The target is a DUF1499 domain-containing protein from Alphaproteobacteria.

Target sequence: MLNDITTDLTDPPRFVLQRNGPAHFDPAKTAAHRDAYPGLAGGAVLAMPRDEAFRRAVEACEAAGWHIVARDLGAGQIEAVATTRLLRFKDDIAVRLRSAGDGRTQVDMRSRSRVGRSDLGTNARRIRRFLSQLTG

Starting binder sequence: MFENLNEEDRAEYESVKRDGRRVRQWIKEAQSEEERRFFQRALRKLMRLFRRFVRRIKRKRGLA

Folding the sequences together gives this model.
Amino acid sequence: MLNDITTDLTDPPRFVLQRNGPAHFDPAKTAAHRDAYPGLAGGAVLAMPRDEAFRRAVEACEAAGWHIVARDLGAGQIEAVATTRLLRFKDDIAVRLRSAGDGRTQVDMRSRSRVGRSDLGTNARRIRRFLSQLTG
Amino acid sequence: MFENLNEEDRAEYESVKRDGRRVRQWIKEAQSEEERRFFQRALRKLMRLFRRFVRRIKRKRGLA
């Protein structure tokens, strides 16, 4: 049962301000996650400096209709909440941006459902869609 | 009845189906009576929203 999905299983983004569950990704879920979503690893790389990538990611969060709870340029982290259309269930999102050298930025994400034990692919689909839009 | 829905109505119909699958799954997965009742209430709300949607579609098509 997976409802907490990340592009970086080695160093998963943490939730710093959101108190709706553990800040740390549960390492007991790593094997199941890797088996279910092998293609999600690696996030995205943007051909721009981190500060510019950060602005673009904030804009992408807003375009996605998410409520931004926190943005921390110094740490390279954005935390947001996505709300489902009809039942208004909330999912927590972290977007992490780190310099990757040569004027490039590594973007990683974590998306976690607040309710329900199985997300039926919702969080992974959200991450793929967001990263595709960010790099397009 | 759900053929030829416009874009907005199609999106709402698909959202009802998607939320129904998730909530029914969560009812099955519940590990306490409180958790199960929470999702059962959510399912009842979804069914109210669906009935309202159906009434709206019938009205648009001249059905009683």

Every structure and binding outcome described here was computed, and none was measured.

## Design 1: L49V

With L49V, the binder was predicted to grip the target more loosely than the starting design, which remained the template. Leu49, on the binder's second helix, had rested against target Leu86. Valine kept that contact, but its shorter side chain probably filled the space less well.

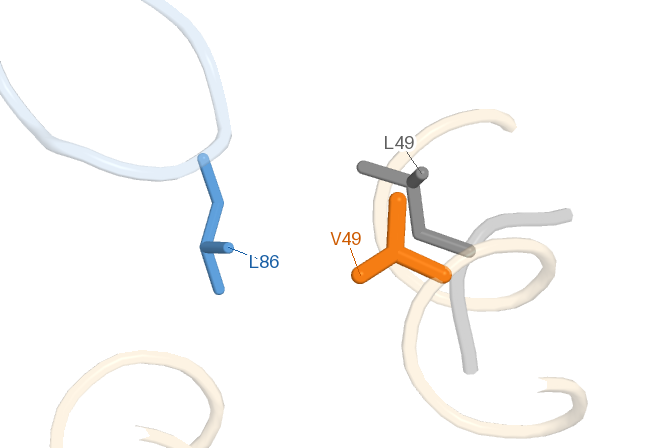
L49V beside target Leu86, with the old side chain in gray, the new one in orange and target residues in blue. Throughout, dashed lines are the polar contacts of just the one model drawn; the discussion ignores those that don't recur across predictions.

## Design 2: R22Y

The predicted consequence of R22Y was weakened binding. Arg22, on the binder's first helix, had lain against target Leu120. Tyrosine did the same and added a hydrogen bond to target Thr122, so the contacts did not explain the loss. The swap was dropped.

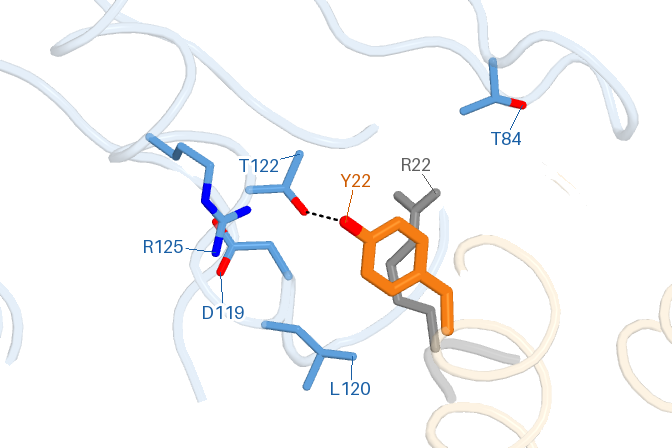
R22Y with target Asp119, Leu120 and Thr122.

## Design 3: V16A+R22K+L49A

In silico, V16A+R22K+L49A lowered affinity and was not kept. Binder Lys22 lay along target Asp119 and Leu120, but Ala16 only grazed target Leu86, and Ala49 and Ser15 lost hold of it. Uncovering that leucine was a plausible cost, although no single swap could be blamed.

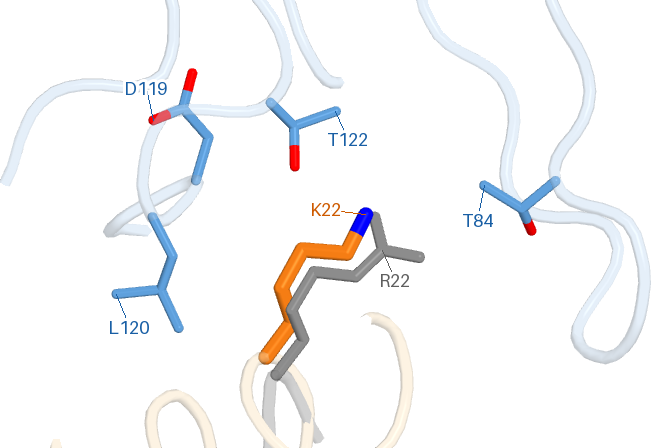
R22K with target Asp119, Leu120 and Thr122.

## Design 4: E12M

Here E12M kept predicted binding steady, and the template stayed unchanged. Glu12, on the binder's first helix, had hardly reached target Leu86. Methionine settled against both Arg85 and Leu86 in that loop, but the added contact brought no clear benefit.

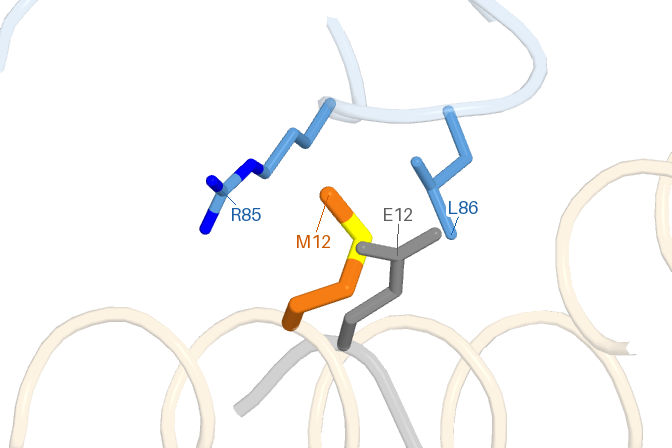
E12M with target Arg85 and Leu86.

## Design 5: E35H

Modelled binding after E35H was worse than the template's. Glu35, on the binder's second helix, had formed a salt bridge with target Arg117, whereas the shorter, mostly neutral histidine found no lasting partner. Elsewhere, binder Arg22 left target Leu120 for Asp91 and Ser113, and binder Asp19 bonded to the Leu87 backbone. These gains apparently failed to cover the loss, and the swap was discarded.

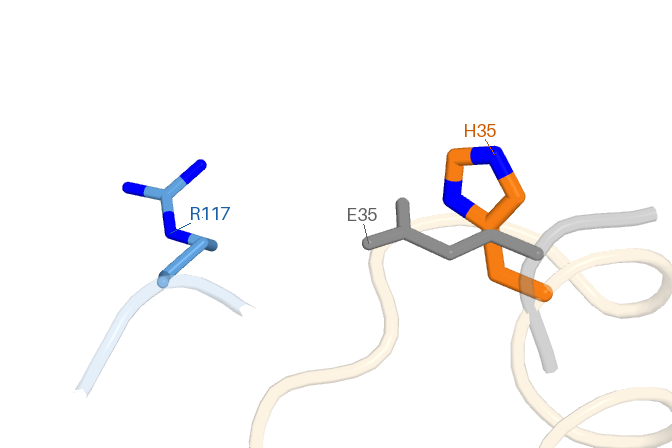
E35H beside target Arg117.

## Design 6: E12Y

The E12Y variant was predicted to bind more tightly than the template and replaced it. Where glutamate had scarcely made contact, tyrosine lay against target Arg85 and Leu86. Methionine had reached the same pair without benefit, so the broad, rigid ring probably fitted them better. Binder Asp19 also gained a hydrogen bond to the target's Leu87 backbone, and Val23 took over from Phe38 against target Phe89.

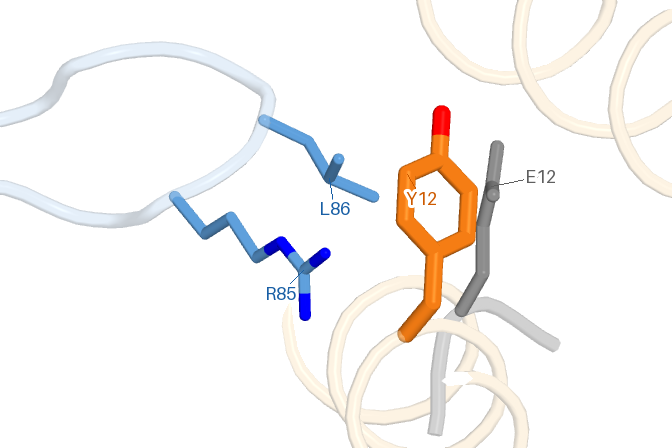
E12Y with target Arg85 and Leu86.

## Design 7: E29T

Once E29T was made, the modelled grip was looser than the template's. Glu29, late in the binder's first helix, had touched target Met1, Arg117 and Ser118, hydrogen bonding to the serine's backbone and side chain. Threonine kept only the Met1 contact, presumably lacking the reach and the carboxylate for the rest. Glutamate stayed.

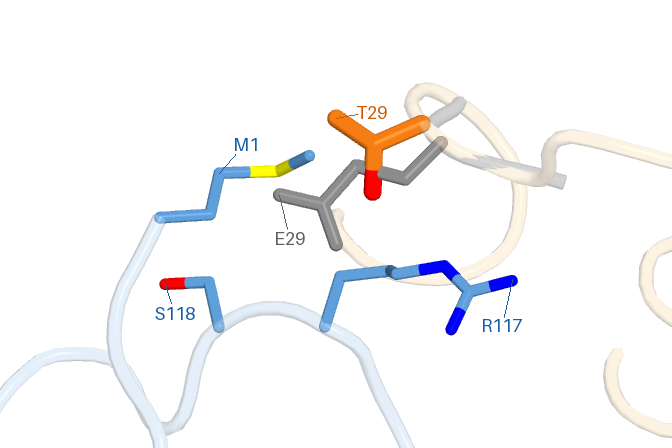
E29T with target Met1, Arg117 and Ser118.

## Design 8: E29D+Q31E+K45R

Together, E29D+Q31E+K45R weakened computed binding and were set aside. In the binder's connecting loop, Glu31 replaced glutamine's hydrogen bond to target Arg117 with a salt bridge. However, binder Asp29 lost the bonds to target Ser118, and Arg45 only brushed target Leu87, which lysine had leaned on. Aspartate seemed too short despite keeping the charge, though its share of the loss was not isolated.

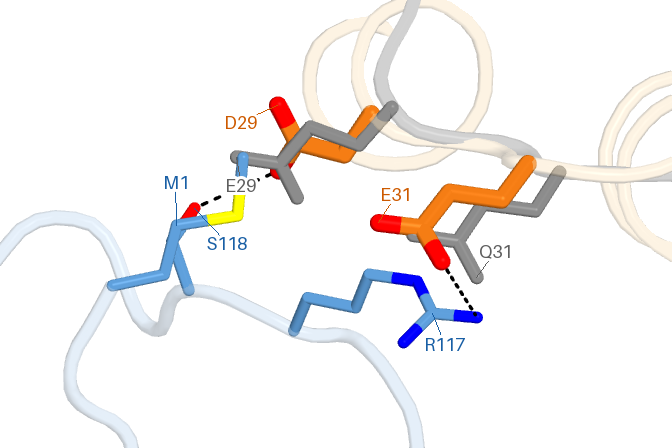
E29D+Q31E with target Met1, Arg117 and Ser118.

## Design 9: A11S+V23A+Q31R

In silico, A11S+V23A+Q31R raised affinity, and all three swaps entered the template. Binder Ser11 hydrogen bonded to target Arg85, which alanine had hardly touched. Binder Asp19 and Glu29 gained bonds to the backbones of target Leu86 and Arg117, respectively. Meanwhile, Ala23 gave up valine's contact with target Phe89, and Arg31 brought a positive charge against target Arg117. The new bonds may have outweighed these apparent costs, but no swap could be credited alone.

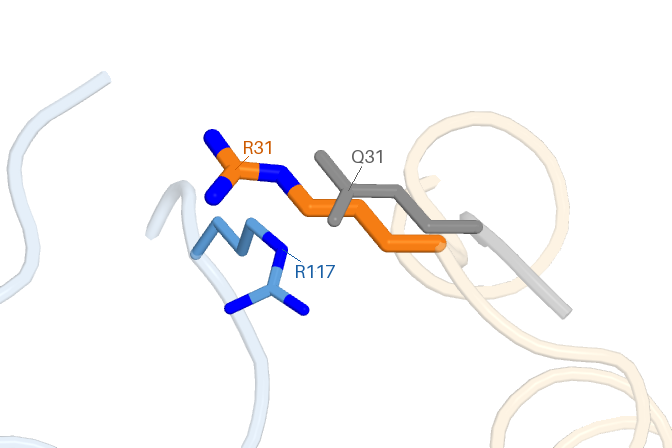
Q31R beside target Arg117.

## Design 10: D19A+L46F

Here D19A+L46F sharply lowered predicted binding, leaving no reliable bound structure. In the template, which was retained, binder Asp19 bonded to target Thr84 and the backbone of Leu86 and Leu87, while binder Leu46 nestled against both leucines. Alanine's side chain could not make those bonds, and phenylalanine may have crowded the loop. Either could have been responsible.

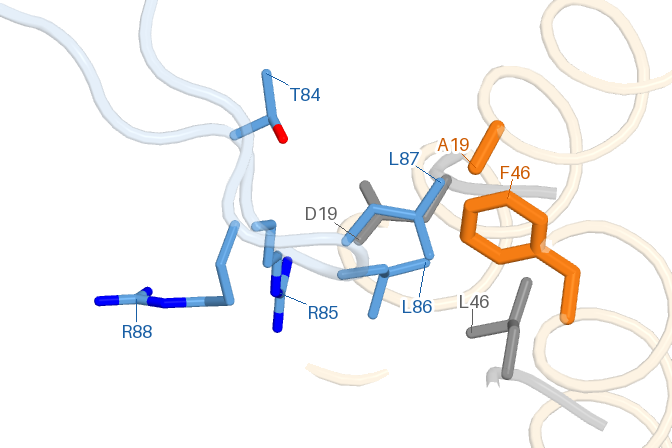
D19A+L46F with target Thr84, Leu86 and Leu87.

## Design 11: Y12A

Computed binding after Y12A was far worse than the template's. Alanine scarcely reached target Arg85 and Leu86, which the binder's tyrosine had covered. This single swap supported the idea that the ring's broad surface mattered, and Tyr12 was kept.

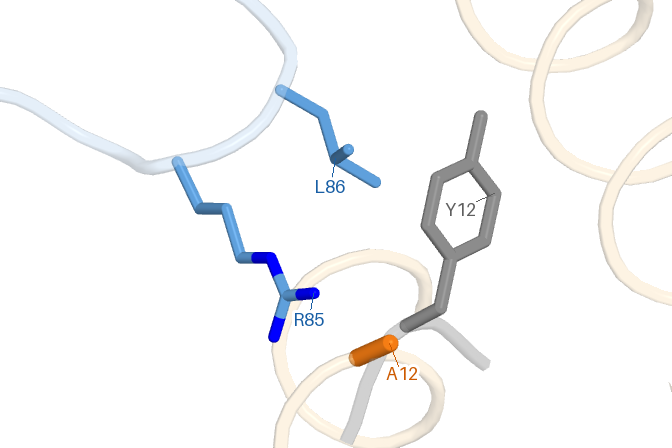
Y12A with target Arg85 and Leu86.

## Design 12: R21L+R22E

The R21L+R22E variant was expected to bind far less tightly than the template, and it was rejected. Its placement on the target was uncertain. Binder Arg21 had only skimmed target Leu120, but Arg22 had formed a salt bridge with target Asp91 and a hydrogen bond to Ser113. Putting a negative charge near Asp91 was the likelier problem, though the swaps were not tested separately.

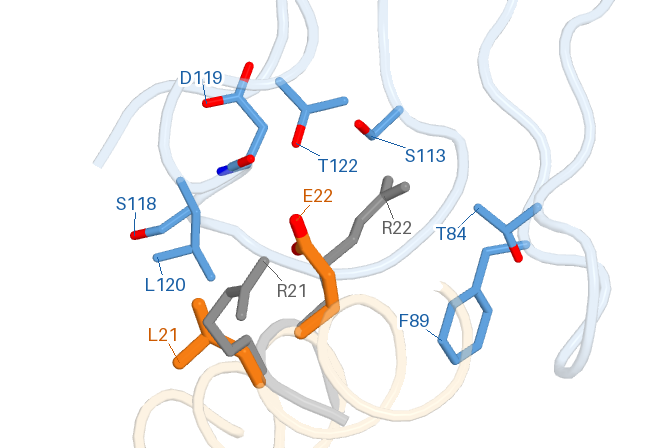
R21L+R22E laid onto the earlier design's pose, with target Ser113, Asp119 and Leu120.

## Design 13: W26F+E29K+R31M

With W26F+E29K+R31M, the predicted grip was much looser, and no dependable binding position emerged. Binder Trp26 had touched target Phe89, Val115 and Gly116 and bonded to the Ser118 backbone, a bond phenylalanine's ring could not make. Lys29 reversed a charge beside target Arg117, and Met31 replaced another of that arginine's neighbours. Their effects could not be separated, and none was kept.

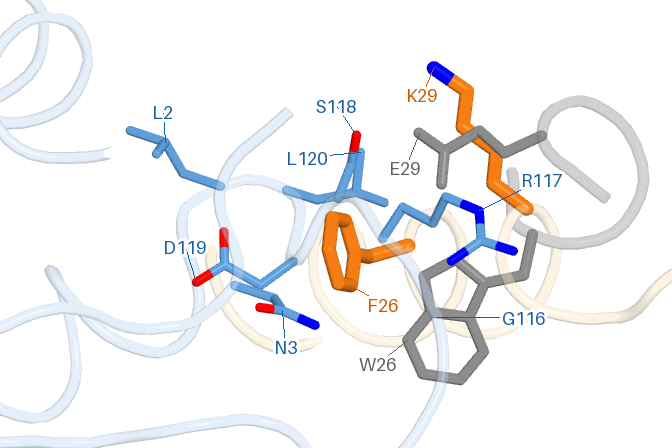
W26F+E29K laid onto the earlier design's pose, with target Gly116, Arg117 and Ser118.

## Design 14: Y12G+L46V

The modelled consequence of Y12G+L46V was greatly weakened binding, with no trustworthy complex. Glycine removed the binder's ring from target Arg85 and Leu86 and may have loosened the helix, while valine shortened the side chain facing target Leu86 and Leu87. Given the Y12A result, losing tyrosine might have been enough. The template stood.

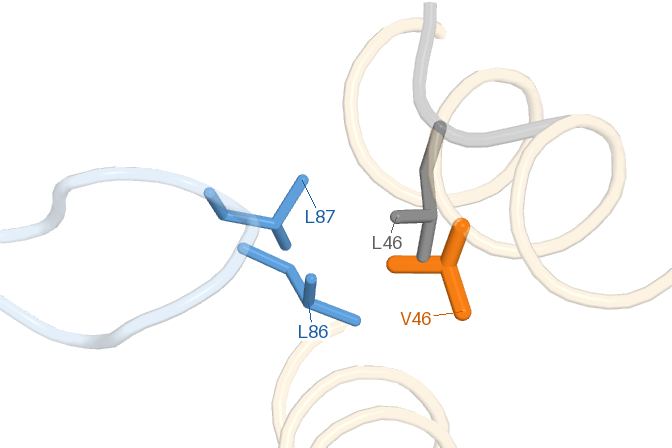
L46V with target Leu86 and Leu87.

## Design 15: D19E

In silico, D19E raised affinity and was carried forward. Binder Asp19 had bonded to target Thr84 and the backbone of Leu86 and Leu87. Glutamate kept those bonds, added one to the Arg85 backbone, and lay against Thr84 and Leu86. Its extra methylene probably let the carboxylate sit better among the loop's backbone NH groups. The gain came even though binder Arg18 now approached the similarly charged target Arg125.

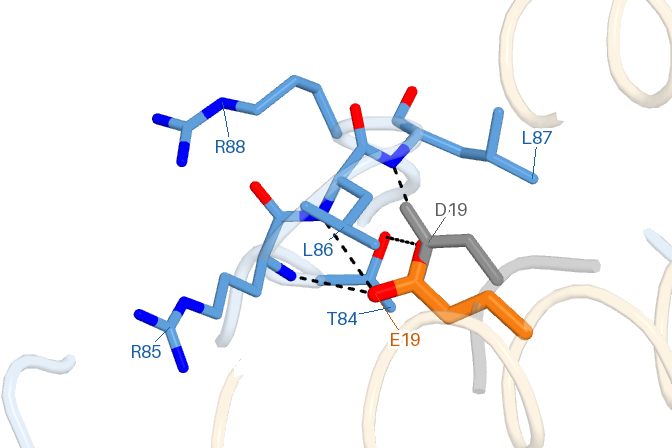
D19E with target Thr84, Arg85, Leu86 and Leu87.

## Design 16: W26S+A42L

Here W26S+A42L raised predicted binding and became the template. Binder Ser26 only grazed target Gly116, giving up tryptophan's broad contacts and its bond to Ser118. On the second helix, Leu42 touched target Leu87 and Phe89 as alanine had, but with more hydrophobic bulk. Binder Glu19 also settled against Leu87, and Arg22 against Phe89. This repacking may have compensated for the missing ring, although neither swap was tested alone.

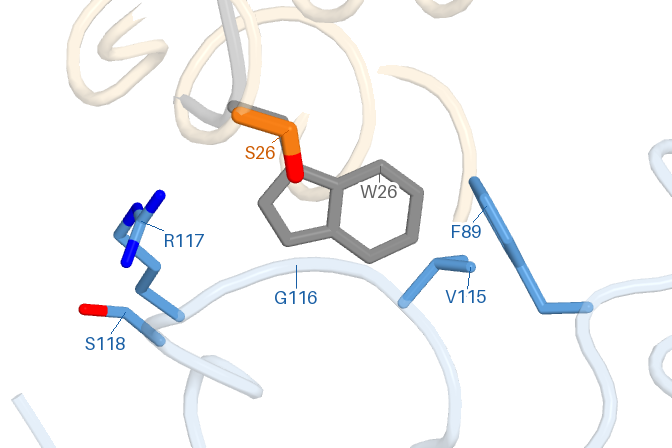
W26S with target Phe89, Val115, Gly116 and Ser118.

## Design 17: E29K

Predicted binding after E29K was worse than the template's, so glutamate stayed. Binder Lys29 touched only target Met1, losing the hydrogen bonds to Arg117 and Ser118. Threonine and aspartate had also lost the Ser118 bonds, suggesting that this site needed both glutamate's length and its carboxylate.

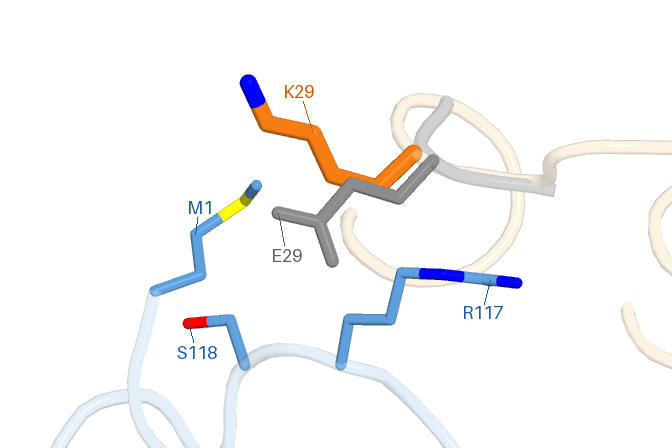
E29K with target Met1, Arg117 and Ser118.

## What the target wants

Design 16 was the best overall, with a confidently modelled interface and far better predicted binding than the start. It carried A11S+E12Y+D19E+V23A+W26S+Q31R+A42L.

Final binder sequence: MFENLNEEDRSYYESVKREGRRARQSIKEARSEEERRFFQRLLRKLMRLFRRFVRRIKRKRGLA

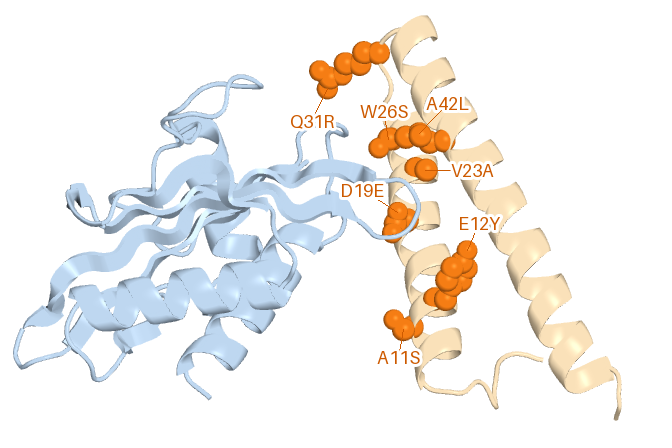
The final complex, with the target in pale blue, the binder in pale orange and side chains that differ from the start as orange spheres.

The predictions favored a binder that held the target's Thr84 to Phe89 stretch by both side chains and backbone. That meant an aromatic ring at binder position 12 against Arg85 and Leu86, and glutamate at 19 bonding to Thr84 and the loop backbone. Binder Val16, Phe39, Leu42 and Leu46 supplied hydrophobic cover for target Leu86, Leu87 and Phe89, and leucine was preferred to valine at 49.

The models also favored binder Glu29 reaching target Arg117 and Ser118, Glu35 pairing with Arg117, and Arg22 meeting Asp91 and Ser113. They argued against small residues at 12, shortening or reversing the charge of Glu29, removing the acid at 35 and, less directly, placing an acid at 22. Trp26 could be given up, at least alongside Leu42, and extra contacts alone did not guarantee better predicted binding.